Sequence changes in a nanobody designed against an Electrothrix PIN domain protein

The target is a putative nucleic acid-binding protein from Electrothrix that contains a PIN domain.

Target sequence: MIFFDTNVLVYAAITQDVNKQKISDRLIEEAVRDGTMTLSPLVISEFVFVLSKLKISRELIEAALALYEPFAKNAIEPSMVFEAAALCNDLGRGKSINDAVHLKFAEQYCRKIVTFDSDFKMFKKYSDCHIEILSV

Starting nanobody, numbered sequentially along the chain: QVQLVESGGGLVQAGGSLRLSCAASGIDENINFMGWYRQAPGKERELVAGIFTFVGSTYYADSVKGRFTISRDNAKNTVYLQMNSLKPEDTAVYYCAASYLGSLIVTYWGQGTQVTVSS

Predicted starting complex, target first:
Amino acid sequence: MIFFDTNVLVYAAITQDVNKQKISDRLIEEAVRDGTMTLSPLVISEFVFVLSKLKISRELIEAALALYEPFAKNAIEPSMVFEAAALCNDLGRGKSINDAVHLKFAEQYCRKIVTFDSDFKMFKKYSDCHIEILSV
Amino acid sequence: QVQLVESGGGLVQAGGSLRLSCAASGIDENINFMGWYRQAPGKERELVAGIFTFVGSTYYADSVKGRFTISRDNAKNTVYLQMNSLKPEDTAVYYCAASYLGSLIVTYWGQGTQVTVSS
């Protein structure tokens, strides 16, 4: 099972960077075909927020959610959030709370995390999940 | 070269039905979303219905839920839009569209087919 960070979905959805879009499209298609894609409710919330800020129409947002809904079936448990907060405190990085929640969610359900966010490098030492930071 | 060719448009009375077809040729294997947009005079083009081919998920705009059904014949690379209980406000040019799975940007457009619903 592979956890997809929000930025991968956004790069696939709209053309901000052609090369990042190509990589994102390929990884998403492979994971959807293999049934290995895992998303959290927080990823879905962040995705909708980004698309809304970009003024993407309601219809297009709803179509994208129809694609991703089957892969976002697990809840974020309160313990994941408290553990994420403790990790942020230990690292002195309170601003990284959402990324730490992604990490704790992925640890429960996944073996791998894919993201473009290089800030995930700081988590590699604190998790058994393989963190793949994508580059072009 | 990818081409999307729509057919099945026409004039119909309110309450009637039409079936649109979109035959795709030269399809890139990475095209995994197909859908229908429509554009009424003076309005922006809007997504009406879509299908994600190998997932099987579908989308319908609220204005057409329960009246329109999208389906696909994978062997023919053809997408159908069954339009029932048609209303005058369904009058528009209907466009077939194709894109990559996670993309919101349409990669290929058809030429459009006119649907006119008289009261």

Every structure and binding effect described here was predicted by computation, not measured.

The first mutant, F52Y, made predicted binding stronger. Phe52, in the binder's CDR2, had rested against the target's Leu67. Tyrosine kept that contact, also leaned on the target's Ala63, and formed a hydrogen bond to the Ala63 backbone. The added hydroxyl probably anchored the ring to this helix without sacrificing its nonpolar contact. This mutant became the incumbent, the best design so far and the base for further changes.

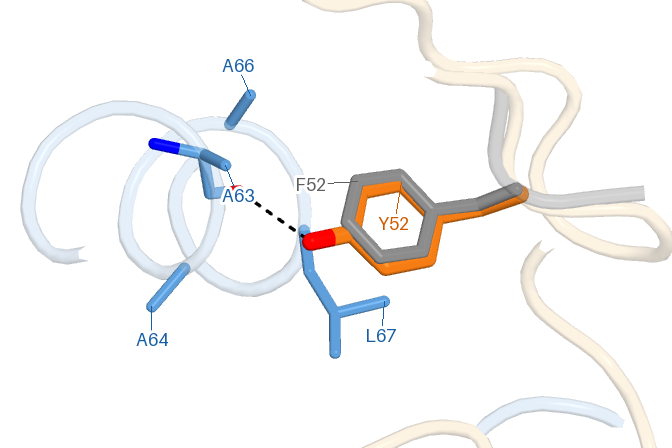
F52Y beside the target's Ala63, Ala66 and Leu67, with the old side chain in gray, the new one in orange and target residues in blue. Throughout, dashed lines are the polar contacts of just the one model drawn; the text follows the consensus of the predictions, so the two can differ.

For G102I, the model predicted impaired binding. Gly102, in CDR3, had only grazed the target. Isoleucine reached the target's Asp25, Ile28 and Leu67, and its backbone hydrogen-bonded to Asp25. Elsewhere, some contacts formed, but the binder's Asn32 lost its hydrogen bond to the target's Glu29, and the binder's Leu101 left the target's Val32. Making room for a side chain may have disturbed the surrounding fit, and the change was dropped.

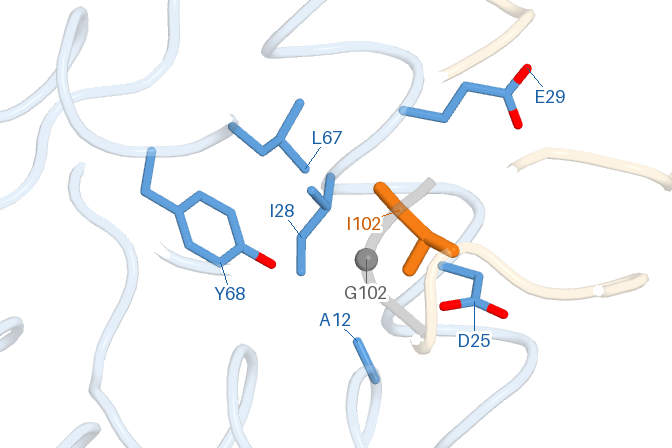
G102I among the target's Ala12, Asp25, Ile28, Leu67 and Tyr68.

Following N30G, predicted binding was essentially unaltered. Asn30, in CDR1, had hardly any contact with the target's Glu29, and the same was true of glycine. This side chain seemed to contribute little, and the incumbent stayed.

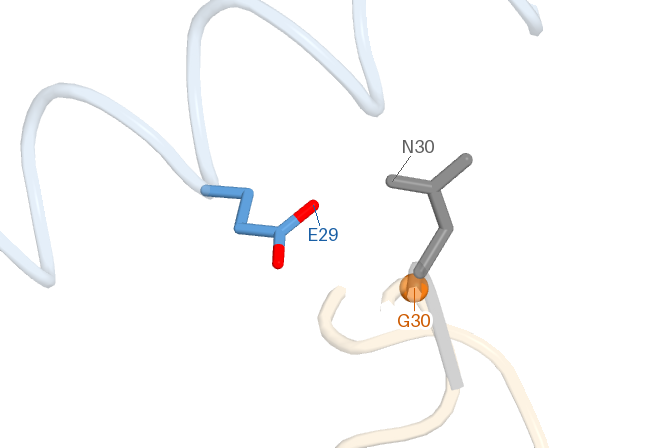
N30G near the target's Glu29.

The expected effect of F54W was weaker binding. In the incumbent, CDR2's Phe54 lay against the target's Glu29 and Arg33, whereas tryptophan retained only Arg33. The larger ring may have been harder to seat against this stretch of helix, and it was not kept.

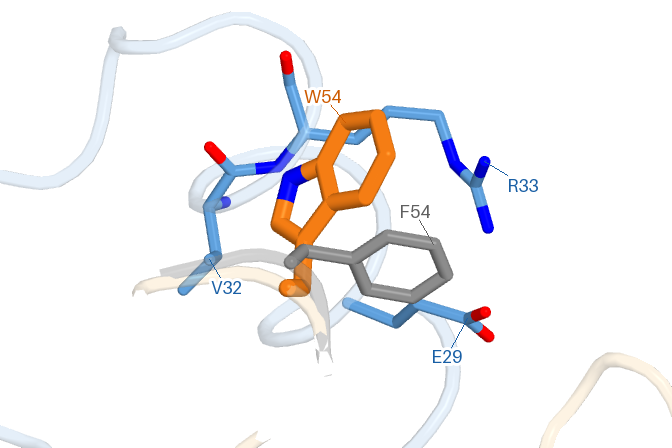
F54W alongside the target's Glu29, Val32 and Arg33.

With Y100T/S103D, the binder was expected to bind much less strongly. Both CDR3 positions had been at the fringe of contact, and threonine at 100 remained so, just brushing the target's Asp25. Asp103 gained a hydrogen bond to the target's Thr15 and a backbone-to-backbone one with its Ala12, while the binder's Leu101 lost the target's Val32. Bringing a negative charge close to an acidic part of the target could have been costly, but neither change was tested alone. Both were discarded.

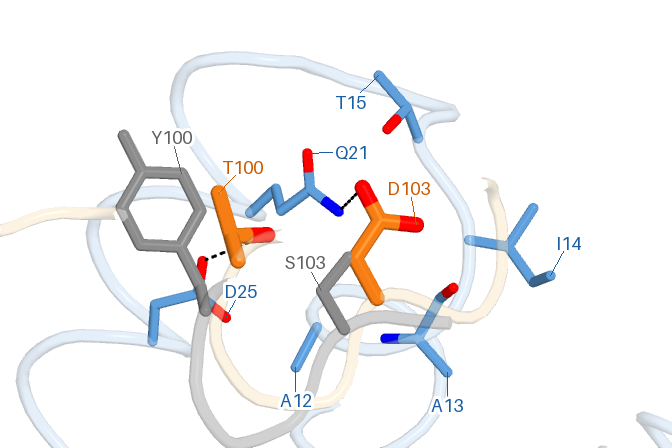
Y100T/S103D with the target's Ala12, Thr15, Gln21 and Asp25.

For the F54L mutant, the computed strength of binding grew. Where the binder's phenylalanine had touched the target's Glu29 and Arg33, leucine settled against Val32 and Arg33. In CDR3, Gly102 also gained a backbone-to-backbone hydrogen bond with the target's Ala13. Taken with the tryptophan result, this suggested that a compact nonpolar side chain suited the surface formed by the valine and the arginine's hydrocarbon stem. The new incumbent carried F52Y/F54L.

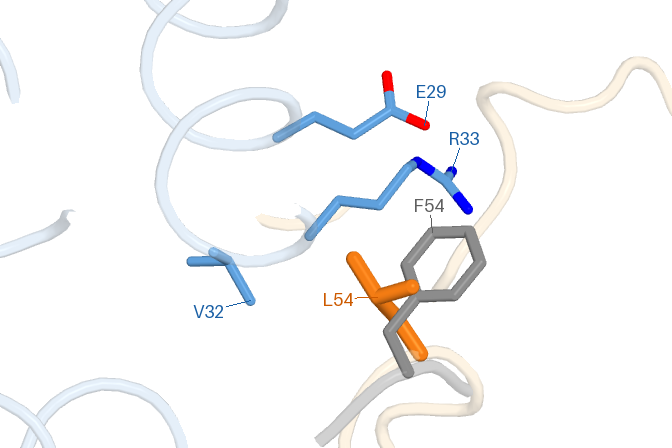
F54L alongside the target's Glu29, Val32 and Arg33.

L101I/G102I made predicted binding much weaker. At CDR3 position 101, isoleucine met the same target residues as leucine had: Glu29, Val32 and Leu67. Ile102 gave up glycine's backbone hydrogen bond with the target's Ala13 and pressed against Ala12, Ile28, Leu67 and Tyr68 instead. Adjacent residues that both branch close to the backbone may have strained the loop. G102I had already been unfavorable in an earlier design, but the share due to L101I remained unknown. The incumbent was retained.

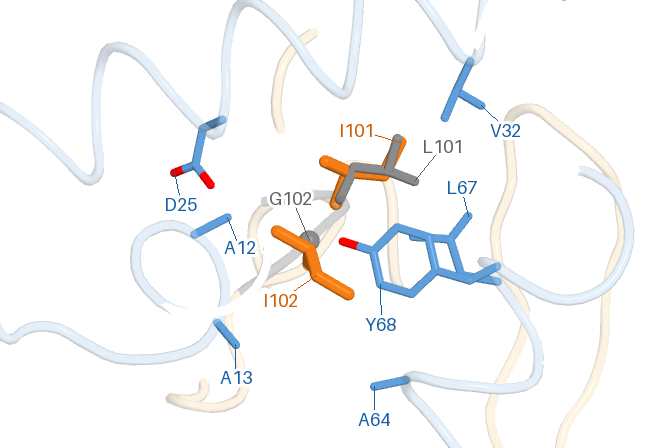
L101I/G102I with the target's Ala12, Ala13, Val32, Leu67 and Tyr68.

The model's prediction for G102T was impaired binding. Threonine offered this CDR3 position a smaller, more polar side chain than isoleucine. It touched the target's Ala12 and Ile28 and hydrogen-bonded to Asp25 and the Ala12 backbone, although the bond to Ala13 disappeared. Since polar and nonpolar replacements had both fallen short, the loop plausibly depended on glycine's small size or backbone freedom. Gly102 stayed.

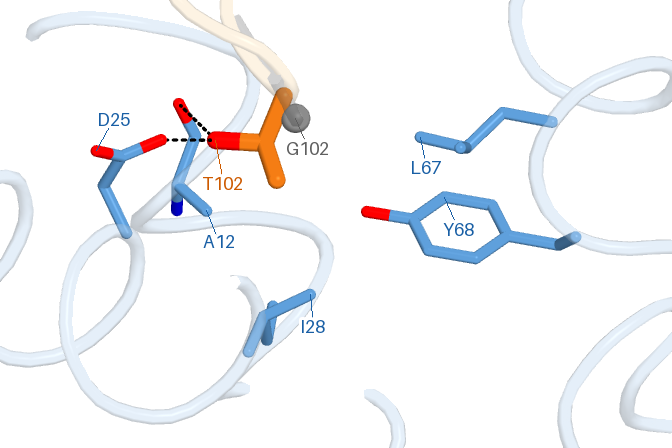
G102T among the target's Ala12, Asp25, Ile28, Leu67 and Tyr68.

Following G102W, modelled binding was reduced. In place of glycine's backbone bond to the target's Ala13, tryptophan spread across Ala12, Asp25, Ile28, Glu29, Val32 and Leu67 and hydrogen-bonded to the Asp25 backbone. CDR2 contacts shifted too: the binder's Val55 reached the target's Leu67 and Phe71, while its Leu54 lost both Val32 and Arg33. The binder's Asn32 also let go of the target's Glu29. The ring appeared to win its contacts at the expense of existing ones, and it was not adopted.

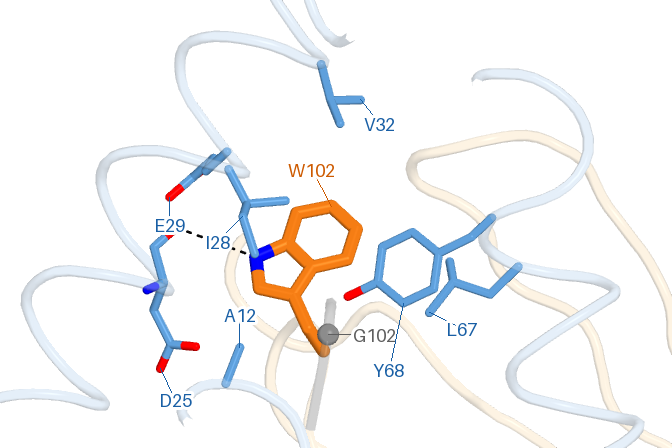
G102W with the target's Ala12, Asp25, Ile28, Glu29, Val32 and Leu67.

The predicted effect of N30D/Y52V was far weaker binding. The model could not place this mutant on the target with confidence, so its contacts could not be read. In the incumbent, Tyr52 lay along the target's Ala63, Ala66 and Leu67 and hydrogen-bonded to the Ala63 backbone, and valine has neither that reach nor a hydroxyl. Aspartate at binder position 30 could also have been repelled by the target's nearby Glu29. Either or both might have been responsible, and neither was kept.

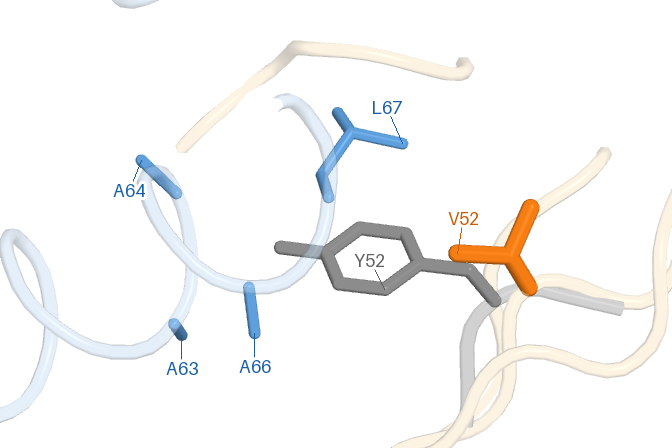
Y52V, from the N30D/Y52V mutant, beside the target's Ala63, Ala66 and Leu67.

Edited by Y59R/S103Q, the binder was predicted to bind much less strongly. Here too, no reliable bound arrangement emerged. CDR2's Tyr59 had covered the target's Glu59, Glu62 and Ala63, while CDR3's Ser103 had only skimmed the region around the target's Ala12 and Gln21. Arginine might seem a natural partner for glutamates, but it removed a broad aromatic face, and glutamine added bulk in CDR3. The two effects could not be separated, and the incumbent stood.

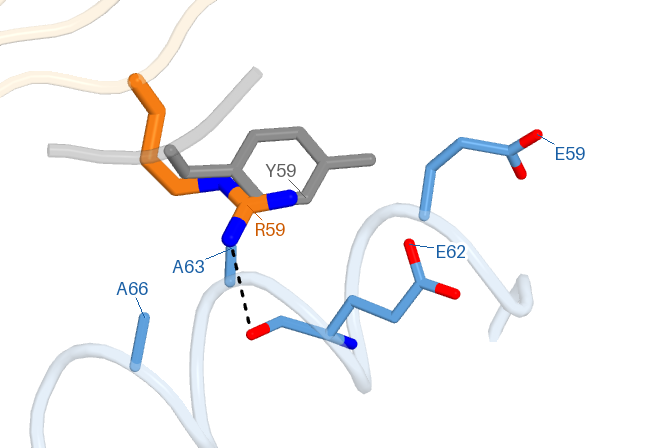
Y59R, from the Y59R/S103Q mutant, with the target's Glu59, Glu62, Ala63 and Ala66.

For the G102L mutant, computed binding strength shrank sharply. Leucine nestled against the target's Ala12, Ile28, Leu67 and Tyr68, but the backbone bond to Ala13 was lost, as was the contact between the binder's Leu101 and the target's Val32. The nonpolar surroundings looked chemically suitable, so the contacts did not explain the size of the drop. Its direction again suggested that this loop tolerated a side chain here poorly, and glycine remained.

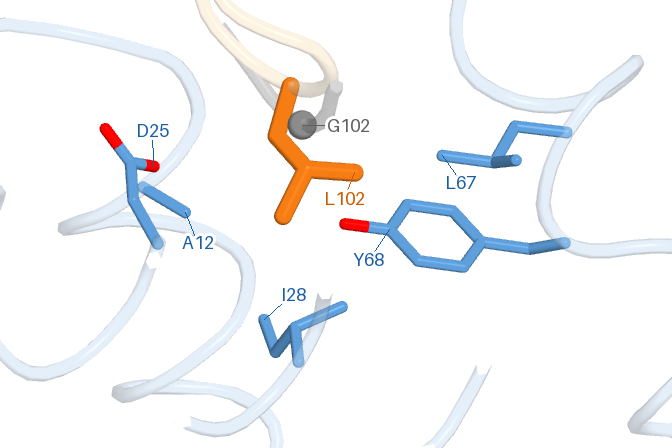
G102L among the target's Ala12, Asp25, Ile28, Leu67 and Tyr68.

S57V/Y100R made predicted binding stronger. In CDR2, Ser57 had scarcely met the target's Ala66, and valine now sat against it. In CDR3, Tyr100 had only brushed the target's Asp25, whereas arginine lay along Gln21 and Asp25, hydrogen-bonding to the first and forming a salt bridge with the second. The binder's Tyr59 gained a hydrogen bond to the target's Glu62, and its Leu104 gained contact with the target's Ile56.

The hydrogen bonds from binder Asn32 to target Glu29 and from binder Gly102 to target Ala13 both vanished, so neither seemed essential. Valine against alanine and arginine against aspartate are both sensible pairings, and the credit could not be divided. Both changes joined F52Y/F54L in the new incumbent.

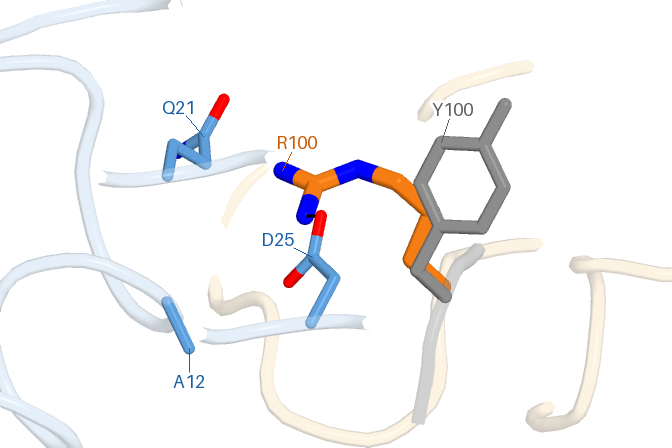
Y100R, from the S57V/Y100R mutant, with the target's Ala12, Gln21 and Asp25.

For T58E, the model predicted roughly unaltered binding. CDR2's Thr58 had made only glancing contact with the target's Ala66, and glutamate found no consistent partner. The new charge was probably too far from the target to matter, and the incumbent kept its threonine.

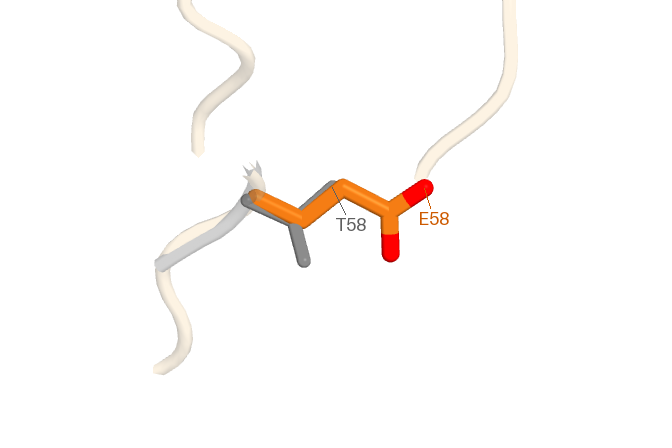
T58E, with no target residue close enough to be drawn.

Following L54D/Y59K, predicted binding was greatly reduced. Both CDR2 changes created salt bridges, Asp54 with the target's Arg33 and Lys59 with its Glu62. However, aspartate gave up leucine's snug contact with the target's Val32 and Arg33, and lysine, though still against the target's Glu62 and Ala63, lost tyrosine's contact with Glu59. Exposed salt bridges compete with water and may have been poor compensation for the lost packing. The pair was set aside, with the cost of each change unresolved.

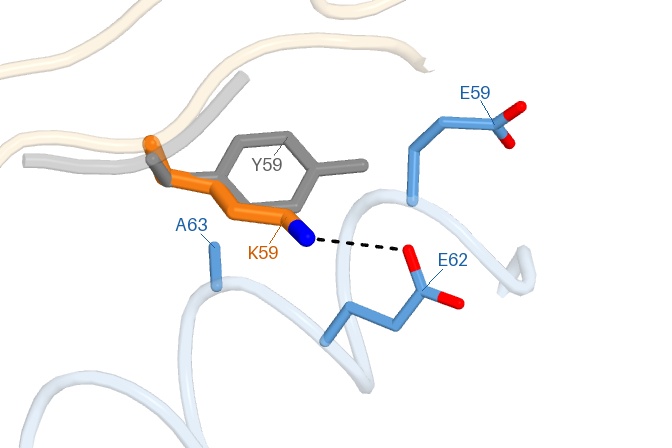
Y59K, from the L54D/Y59K mutant, with the target's Glu59, Glu62 and Ala63.

The computed effect of V57T/G102T was much weaker binding. Thr57 traded valine's nonpolar contact with the target's Ala66 for a hydrogen bond to its backbone and a contact with Pro70. Thr102, replacing a glycine that made little contact, touched the target's Ala12 and Ile28 and hydrogen-bonded to Asp25. Meanwhile, the binder's Arg100 no longer lay against the target's Asp25, and its Tyr59 lost the hydrogen bond to the target's Glu62. Replacing the glycine probably hurt, as it had before, but the role of V57T was not isolated. Neither change was kept.

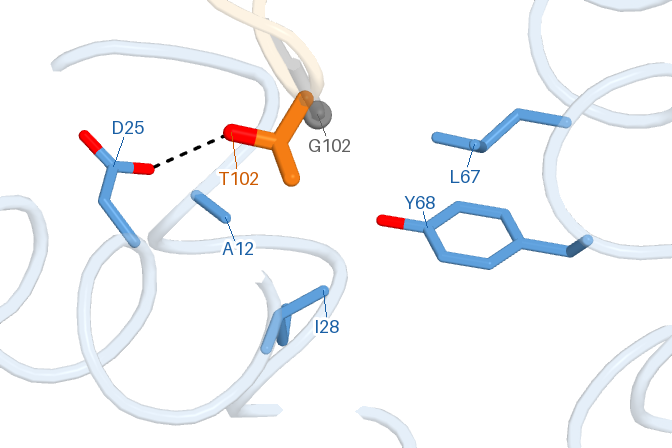
G102T, from the V57T/G102T mutant, among the target's Ala12, Asp25, Ile28, Leu67 and Tyr68.

The best design overall was therefore F52Y/F54L/S57V/Y100R. It was predicted to bind far better than the starting nanobody, with a confidently modelled interface.

Final sequence: QVQLVESGGGLVQAGGSLRLSCAASGIDENINFMGWYRQAPGKERELVAGIYTLVGVTYYADSVKGRFTISRDNAKNTVYLQMNSLKPEDTAVYYCAASRLGSLIVTYWGQGTQVTVSS

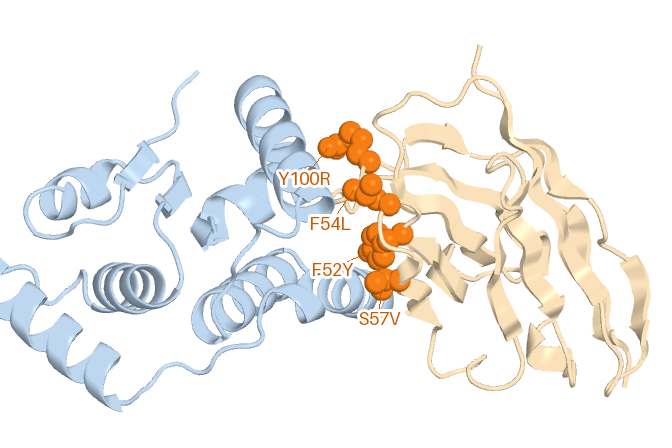
The whole final complex, with the target in pale blue, the binder in pale orange and the side chains that differ from the start as orange spheres.

Against this target, the predictions favored close-fitting CDR2 side chains along the helices: tyrosine at binder position 52 to meet Leu67 and the Ala63 backbone, and a compact nonpolar leucine at 54 for Val32 and Arg33. As a pair, they also favored valine at 57 against the target's Ala66 and arginine at 100 against its Gln21 and Asp25. The binder's Tyr59 appeared worth keeping over the target's Glu59, Glu62 and Ala63, although it was only ever replaced alongside another change.

The rest of the modelled interface relied largely on nonpolar binder residues, with Leu101 on the target's Glu29, Val32 and Leu67, Leu104 on its Ala13, Leu51, Ile56 and Leu60, Ile105 on its Ile14, and framework Leu47 on its Glu59 and Leu60. The binder's Asp62 added a salt bridge to the target's Arg58. Of these positions, only 101 was ever varied.

Above all, the predictions favored leaving the binder's Gly102 alone, since every replacement did worse despite making new contacts. They also argued against tryptophan at 54 and, less certainly, against shrinking Tyr52, altering Ser103, or trading the packing at 54 and 59 for charge pairs.